Mutating a minibinder against a Haploplasma axanthum competence transcription factor

The target, a genetic competence transcription factor from Haploplasma axanthum (possibly just one domain of it), had this sequence: MYNQTNTTISLISIRTIKSFSFFQDMEYIVNNEYGSLVYLRKKQIQIKERSLYVINHICKLKLTSLKSYSTGIKLTLDYKYNIPILLNHYLYLCPLGNMQNYETIWVNYKEISNIRLDNEKMILCFYSGNEISIEKNFSFWKQLENKILKIEKYLEKIK

The starting design was a 63-residue minibinder: MRKYSGDQLLDVLIMNDMPDEDLDLIHDAYPNDPKLNMNFTKEEKKEILKEAKEIIEELKKEQ

Modelled complex:
């Protein structure tokens, strides 16, 4: 049990992080009682703000926003829900459920090396060796991958 | 009298592209105020936005 004077958790405000490159090896983000915990390949960063605020901030570093991106996807591809956000070659931010739910985890699709089924739950394996269990099935995952593919094709078409 | 949680207020503010100043006011006031069930109609989301704006205006007066 951590005490308040001996922690490995740094309480950083996302407002101080101005460089997009800070997030390029991000694996996933989860909410906790201190805000949100960002998992990078080799370290964890405790952010003061909730995950949705953090995701929106990352979008703003790429000159967009959750709202603008979602509006564009609805306009061009007619998707409304569980929209993957393709920010660059290294960072595809994907909500694993309703983004308004506190428990929804966001993952970077580009950091996932493998997926497998274990006891009716899906396990996401990252290139770092980290793993998380999600309460989603392969059908959910295939739908997500199909959205990513269609967004990639659209982006290539308008190049 | 606040009807909605901090998470509900913040989510609606984000999805309406509100300025960072407004997001920060709500987050600083309600930093760990989650609601797990967020199934809102379009009309309910409008009500949440109205409440969030009223809270923000009140918080600005206190500064």
């Amino acid at each position: 049990m951590y005490n308040q004077t001996n922690t490995t958790i740094s309480l950083i405000s996302i407002r101080t992080i101005k460089s997009f490159s800070f997030f390029q090896d991000m694996e996933y983000i989860v909410n906790n009682e201190y805000g949100s915990l960002v998992y990078l390949r080799k370290k964890q960063i405790q952010i003061k703000e909730r995950s949705l605020y953090v995701i929106n901030h990352i979008c703003k570093l790429k000159l967009t926003s959750l709202k603008s991106y979602s509006t564009g996807i609805k306009l061009t591809l007619d998707y409304k829900y569980n929209i993957p956000i393709l920010l660059n070659h290294y960072l595809y931010l994907c909500p694993l459920g309703n983004m308004q739910n506190y428990e929804t985890i966001w993952v970077n699709y580009k950091e996932i090396s493998n997926i497998r089924l274990d006891n009716e739950k899906m396990i996401l394996c990252f290139y770092s060796g980290n793993e998380i269990s999600i309460e989603k099935n392969f059908s959910f995952w295939k739908q997500l991958e199909n959205k990513i593919l269609k967004i990639e094709k659209y982006l290539e078409k308008i190049k | 009298m606040r009807k909605y949680s901090g998470d509900q207020l913040l989510d609606v503010l984000i999805m309406n592209d509100m300025p960072d100043e407004d997001l920060d006011l709500i987050h600083d006031a309600y930093p760990n105020d989650p609601k797990l069930n967020m199934n809102f109609t379009k009309e309910e989301k409008k009500e949440i936005l109205k409440e969030a704006k009223e809270i923000i205006e009140e918080l600005k007066k206190e500064q």

The site centred on a helical stretch of the target carrying Leu52, Tyr53, Asn56, His57 and Lys60. Around it lay the basic side chains of Arg15, Lys48, Arg50 and Lys67, and a loop running from Asn98 to Glu103. The binder met this surface with its first two helices, the short loop between them and a longer loop after helix 2.

All structures and outcomes here were computed, and none was checked by experiment. Each variant was made from the best design so far, called the template, and compared with it. Mutations always refer to the binder.

1. The variant with D20Y and M38H was predicted to bind more tightly than the starting design. On helix 2, Asp20 had formed a salt bridge with the target's Lys60. Tyr20 reached further, packing against the target's Arg15, Tyr53, His57 and Lys60 and hydrogen bonding to His57, as suits a broad ring with a polar tip. In the long loop, Met38 had rested on the target's Gln100, whereas His38 hydrogen bonded to its Arg50. Either mutation could have contributed, and both entered the template.

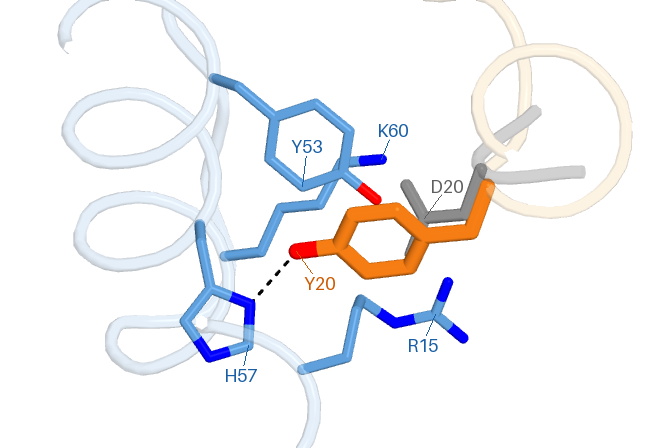
D20Y beside the target's Arg15, Tyr53, His57 and Lys60, with the old side chain in gray, the new one in orange and target residues in blue. Dashes in these pictures mark polar contacts in a single prediction; a bond that most other predictions lack is treated as absent in the text.

2. Against the template, M18I with P34A was expected to bind about equally well. Met18, in the short loop, had only grazed the target's Lys60, and Ile18 found no stable partner. In the long loop, Pro34 had packed on the target's Glu33 and Tyr102, while Ala34 just brushed Tyr102. These contacts seemed dispensable, but the template stayed as it was.

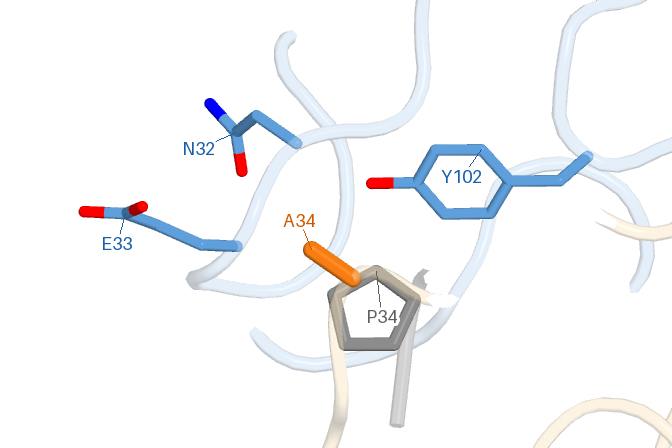
P34A with the target's Asn32, Glu33 and Tyr102.

3. The model estimated that D7L with D17E greatly weakened binding. Asp7, on helix 1, had lain against the target's Arg50. Asp17, in the short loop, had hydrogen bonded to the target's Ser65 and packed on its Lys67. The variant could not be placed reliably, so the lost charge at 7 and the longer side chain at 17 were both suspects. Neither was kept.

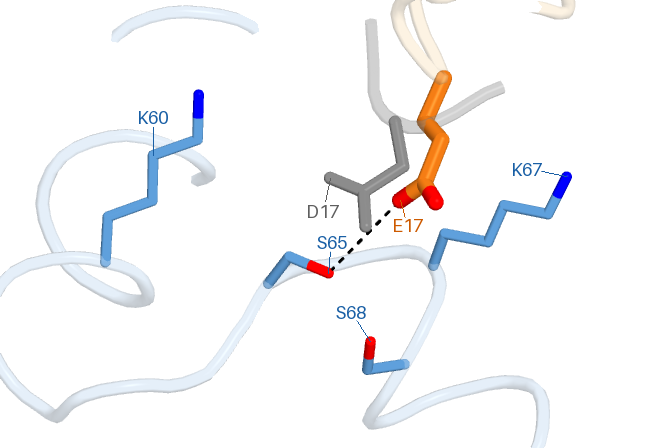
D17E with the target's Lys60, Ser65, Lys67 and Ser68.

4. For I14M with M15S, predicted affinity fell sharply. These helix 1 neighbours had formed a hydrophobic patch, Ile14 against the target's Leu52, Tyr53 and Asn56, and Met15 against its Leu52, Leu66, Met99 and Gln100. No dependable binding mode emerged. Trading a branched side chain for a flexible one, and a long nonpolar one for a small hydroxyl, plausibly undid that packing. The pair was dropped.

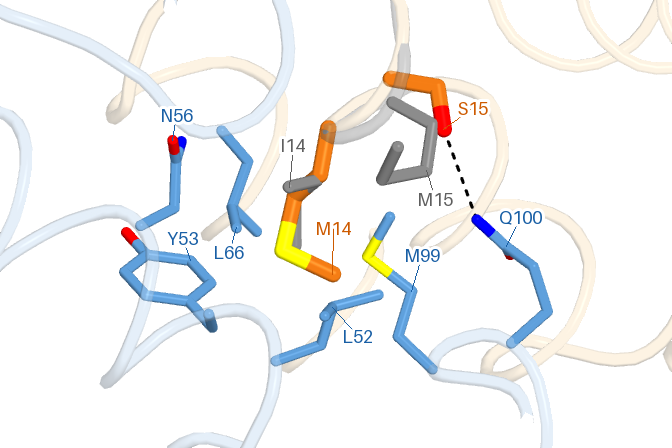
I14M and M15S with the target's Leu52, Tyr53, Asn56, Leu66, Met99 and Gln100.

5. Here the mutations were D7Y and Y20M, and modelled binding was diminished. Tyr7 still packed on the target's Arg50, though without aspartate's complementary charge. Of the tyrosine's partners on the target, Met20 retained only Tyr53, losing the His57 hydrogen bond and the packing on Arg15 and Lys60. The visible loss was mainly at position 20, but either change could have mattered. The template stood.

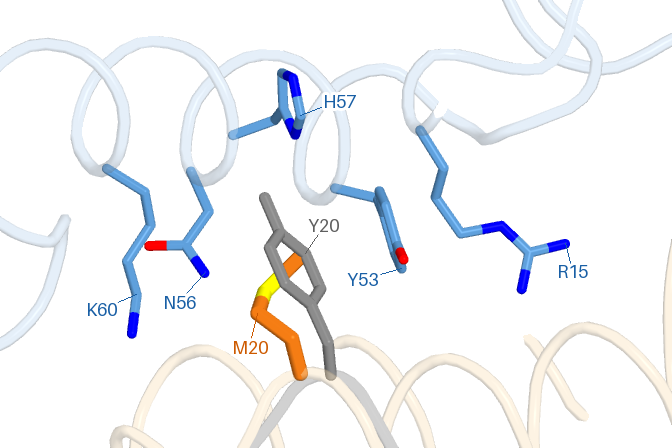
Y20M with the target's Arg15, Tyr53, Asn56, His57 and Lys60.

6. With F40L, predicted binding improved. Phe40, in the long loop, had made no steady contact with the target. Leu40 only skimmed the target's Gln100, and the binder's His38 lost its hydrogen bond to Arg50, so the contacts did not explain the gain. A smaller side chain may have let the loop settle differently. F40L was carried forward.

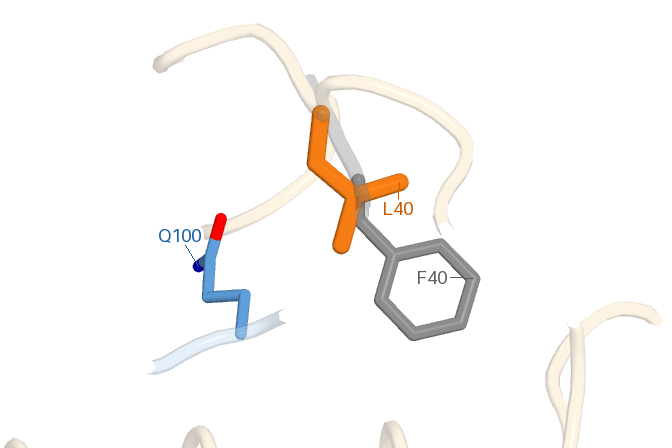
F40L with the target's Gln100.

7. The D17R variant was expected to bind far less tightly than the template. It gave no trustworthy arrangement of the complex. Asp17 had hydrogen bonded to the target's Ser65, near Lys60 and Lys67, and a long, positive arginine probably suited neither the space nor the charge there. As a lone mutation, it showed this position to be sensitive in its own right. Asp17 stayed.

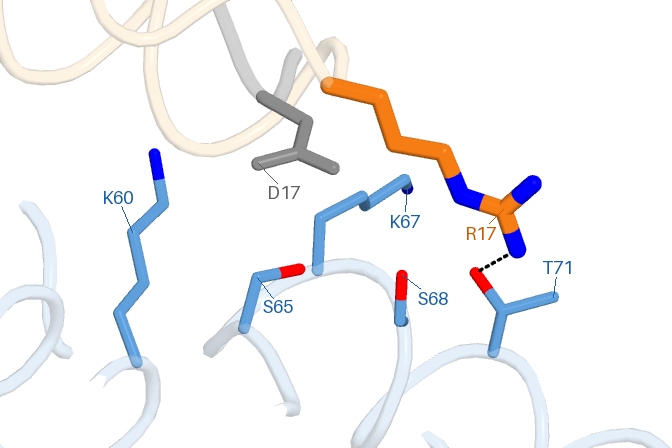
D17R with the target's Lys60, Ser65, Lys67, Ser68 and Thr71.

8. Relative to the template, D11W with H27M was predicted to bind about as well. On helix 1, Asp11 had paired with the target's Arg50 and touched Leu52, whereas Trp11 spread over its Leu52, Met99 and Gln100. On helix 2, His27 had hydrogen bonded to the backbone of the target's Lys48, while Met27 packed on Glu49, Arg50 and Tyr53. New packing may simply have offset the lost polar bonds. Neither mutation was adopted.

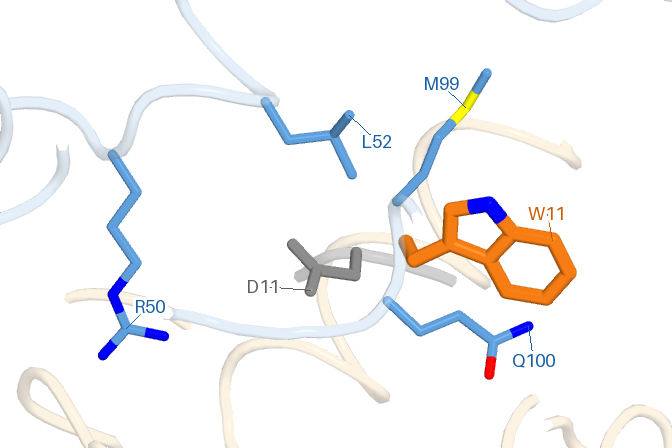
D11W with the target's Arg50, Leu52, Met99 and Gln100.

9. The model estimated that Y20L cost a great deal of binding. Where Tyr20 had covered the target's Arg15, Tyr53 and Lys60 and hydrogen bonded to His57, Leu20 made only glancing contact with Tyr53 and Asn56. Hydrophobicity alone was apparently insufficient, and the site seemed to need the ring's reach, its hydroxyl or both. The tyrosine was retained.

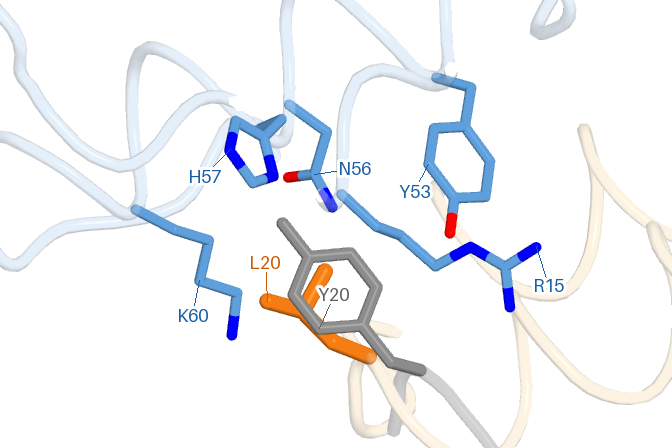
Y20L with the target's Arg15, Tyr53, Asn56, His57 and Lys60.

10. For D7E with N39L, computed affinity dropped steeply. Asp7 had packed on the target's Arg50, and Asn39, in the long loop, had lightly touched its Asn98. The complex could not be modelled with confidence, leaving the cause open. Glutamate preserved the charge, so its extra length may have been at fault, or else the loop needed a polar residue at 39. Both were discarded.

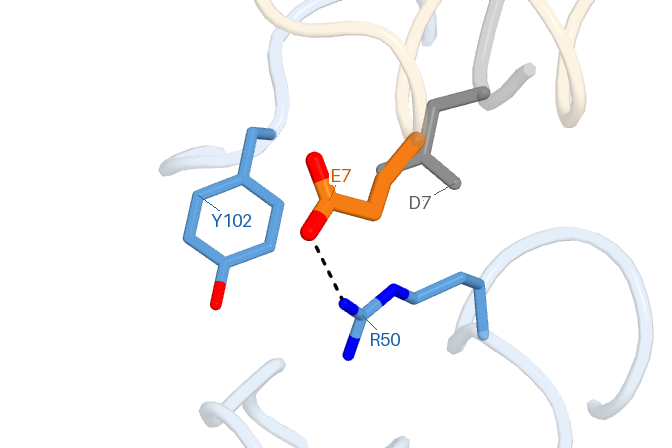
D7E with the target's Arg50 and Tyr102.

11. This variant combined D11Q and L36S, and predicted binding was greatly enhanced. Gln11 gave up aspartate's salt bridge to the target's Arg50 and instead hydrogen bonded to the backbone of its Gln100. Leu36, in the long loop, had lacked a stable contact, but Ser36 made a backbone-to-backbone hydrogen bond with the target's Tyr102. The binder's Lys35 now packed on that tyrosine, and its Asn37 bonded to the same residue's backbone. The two loops appeared to have knitted together. The credit could not be divided, and both mutations joined the template.

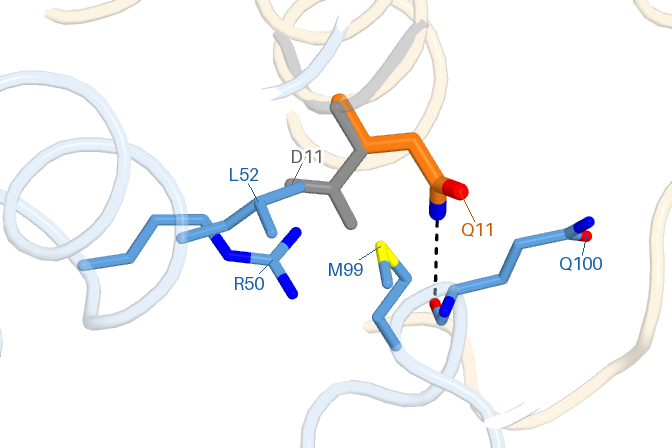
D11Q with the target's Arg50, Leu52, Met99 and Gln100.

12. With N16Q and D17L, modelled binding suffered badly. Asn16, at the end of helix 1, had hardly reached the target's Lys67. Asp17 by now had a salt bridge to the target's Lys60 as well as its bond to Ser65, and leucine could make neither. No reliable pose was found. Position 17 was the likelier cause, although Gln16 was not tested separately. The template was unchanged.

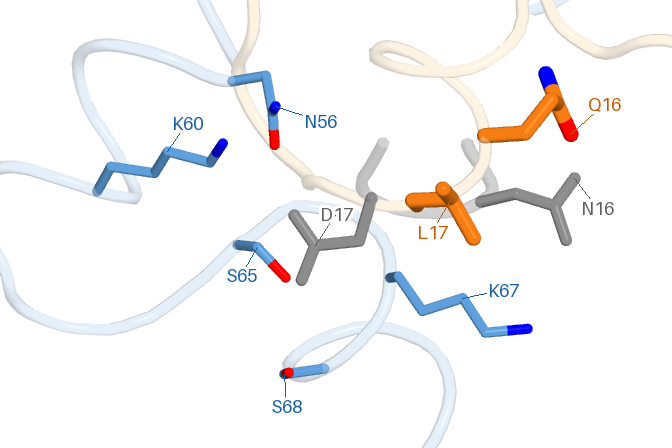
D17L and N16Q, with the variant laid onto the earlier design's pose, near the target's Asn56, Lys60, Ser65, Lys67 and Ser68.

13. The K35M variant was predicted to bind less tightly than the template. Lys35 had packed on the target's Tyr102, which Met35 scarcely touched. The binder's Ser36 and Asn37 also lost their hydrogen bonds to the target backbone at Tyr102 and Glu103, though Ser36 found a new one to Glu103. Lysine, whose amine can favour an aromatic face, may have helped hold the loop in register. It stayed.

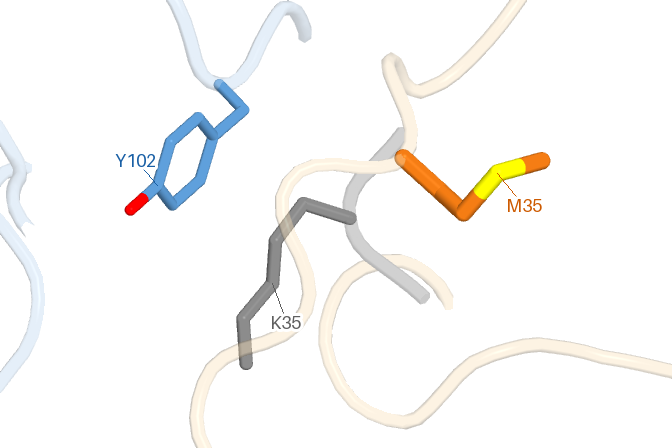
K35M with the target's Tyr102.

14. Compared with the template, Y20D with S36L was expected to bind far worse. Both mutations restored starting residues. Asp20 recovered its salt bridge to the target's Lys60 but lost the tyrosine's contacts with Arg15, Tyr53 and His57. Leu36 lost the backbone bond to the target's Tyr102, and the whole binder shifted. The salt bridge evidently could not make up for these combined losses, and neither reversion was kept.

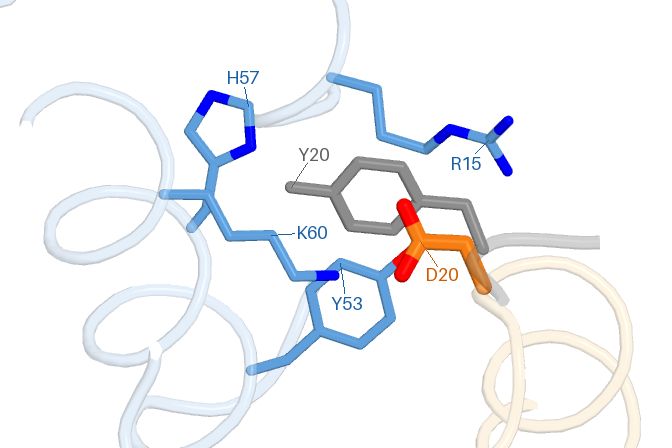
Y20D with the target's Arg15, Tyr53, His57 and Lys60.

15. The model estimated that S36T with N39P reduced binding. Thr36 only brushed the target's Asn101 and Glu103, without serine's backbone bond to Tyr102. Pro39 lost the hydrogen bond that Asn39 now made to the target's Asn98. Branching at 36 and a proline ring at 39 both restrict the backbone, so either might have pulled the loop out of line. The pair was set aside.

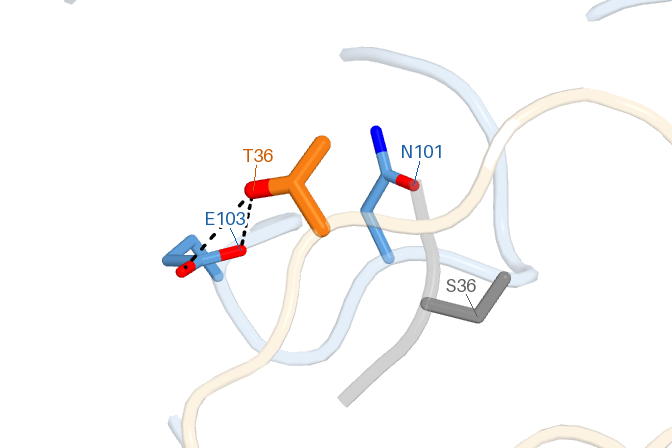
S36T, with the old binder laid onto the new pose, near the target's Asn101 and Glu103.

16. For M15E, predicted affinity was far lower. Met15 had nestled among the target's Leu52, Leu66 and Met99, whereas Glu15 made only passing contact with Lys67 and Gln100. A carboxylate is costly to bury among nonpolar groups, which probably explained its absence from that patch. The binder's Asp17 salt bridge and Ser36 backbone bond were lost too. Met15 remained.

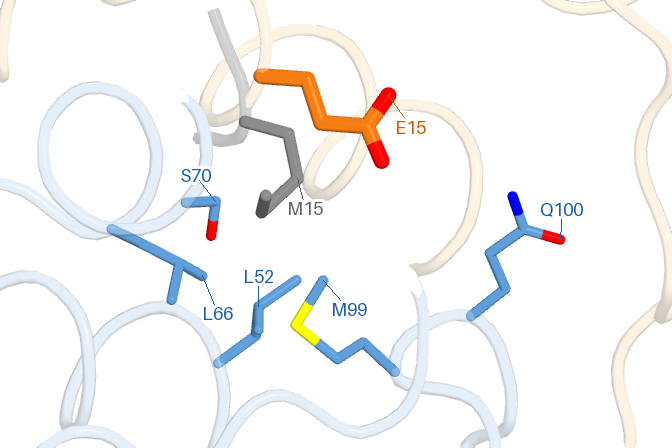
M15E with the target's Leu52, Leu66, Ser70, Met99 and Gln100.

17. Here I14L was paired with D24F, and computed binding was severely diminished. Ile14 had fitted against the target's Leu52, Tyr53 and Asn56. Asp24, on helix 2, had formed a salt bridge with the target's Arg15 and a hydrogen bond with Tyr53, despite lying near the like-charged Glu49. The variant had no credible placement. Phenylalanine could supply neither polar bond, and leucine's different branching may also have hurt. Neither was carried forward.

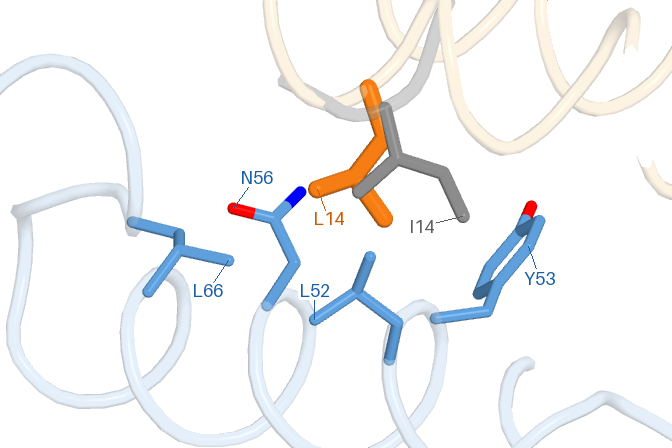
I14L with the target's Leu52, Tyr53, Asn56 and Leu66.

18. With Y20S and L23Y, predicted binding suffered heavily. Ser20 gave up the tyrosine's contacts and just grazed the target's Lys60. One helical turn along, Tyr23 preserved leucine's packing on the target's Tyr53 and added hydrogen bonds to its Asn56 and Lys60, but the binder's Asp17 lost its salt bridge to that lysine. A tyrosine at 23 apparently could not stand in for one at 20. The template stood.

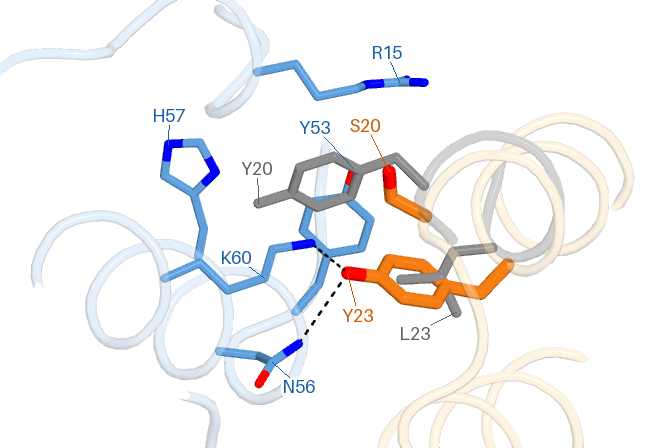
Y20S and L23Y with the target's Arg15, Tyr53, Asn56, His57 and Lys60.

19. The D7L variant was expected to bind much less tightly than the template. Asp7 had by now formed a salt bridge with the target's Arg50, whereas Leu7 packed on its Asn101 and Tyr102. Further along helix 1, Ile14 lost contact with the target's Tyr53 and Met15 with its Leu52, suggesting that the aspartate helped seat the helix. Leucine was thus unfavourable here even without the D17E that accompanied it in variant 3, and it was not kept.

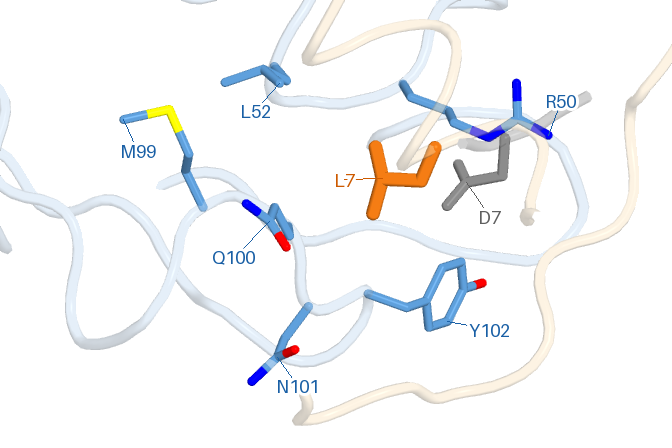
D7L with the target's Arg50, Leu52, Met99, Gln100, Asn101 and Tyr102.

The best design overall was variant 11, carrying D11Q, D20Y, L36S, M38H and F40L. Its interface was modelled with confidence, and it was predicted to bind far better than the starting design.

Its sequence was: MRKYSGDQLLQVLIMNDMPYEDLDLIHDAYPNDPKSNHNLTKEEKKEILKEAKEIIEELKKEQ

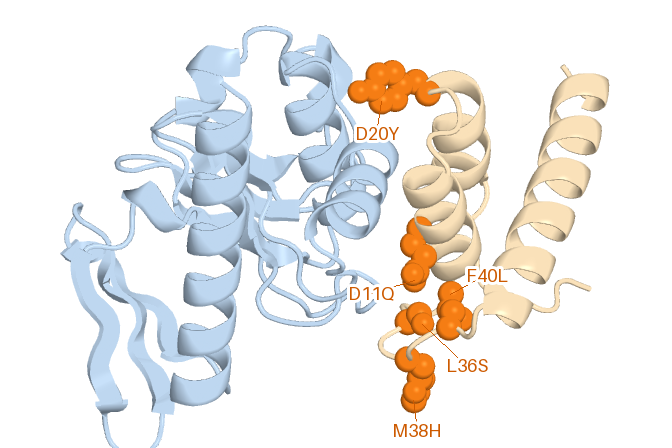
The whole final complex, with the target in pale blue, the binder in pale orange and the side chains that differ from the start as orange spheres.

For this target, the predictions favoured a nonpolar centre ringed by well-placed polar groups. The binder's Ile14, Met15 and Leu23 covered the target's Leu52, Tyr53, Leu66 and Met99, and its Tyr20 spanned Arg15, Tyr53 and His57. Short acids were preferred at binder positions 7, 17 and 24, facing the target's Arg50, Lys60 and Arg15 respectively, although Ile14 and Asp24 were only ever changed alongside other residues. The binder's Gln11, Ser36 and Asn37 hydrogen bonded to the backbone of the target loop around Gln100 and Tyr102. That loop was also held by the binder's Lys35 and Asn39, and by Leu40, which was preferred to phenylalanine.

The predictions argued against a charge at position 15, a smaller or nonaromatic residue at 20, and a basic or nonpolar one at 17. They also disfavoured leucine at 7 and changes that loosened the binder's long loop. Even lengthening Asp7 or Asp17 to glutamate appeared only in variants that fared poorly. Positions 18, 27 and 34 looked more tolerant, though the substitutions tried there brought no predicted gain.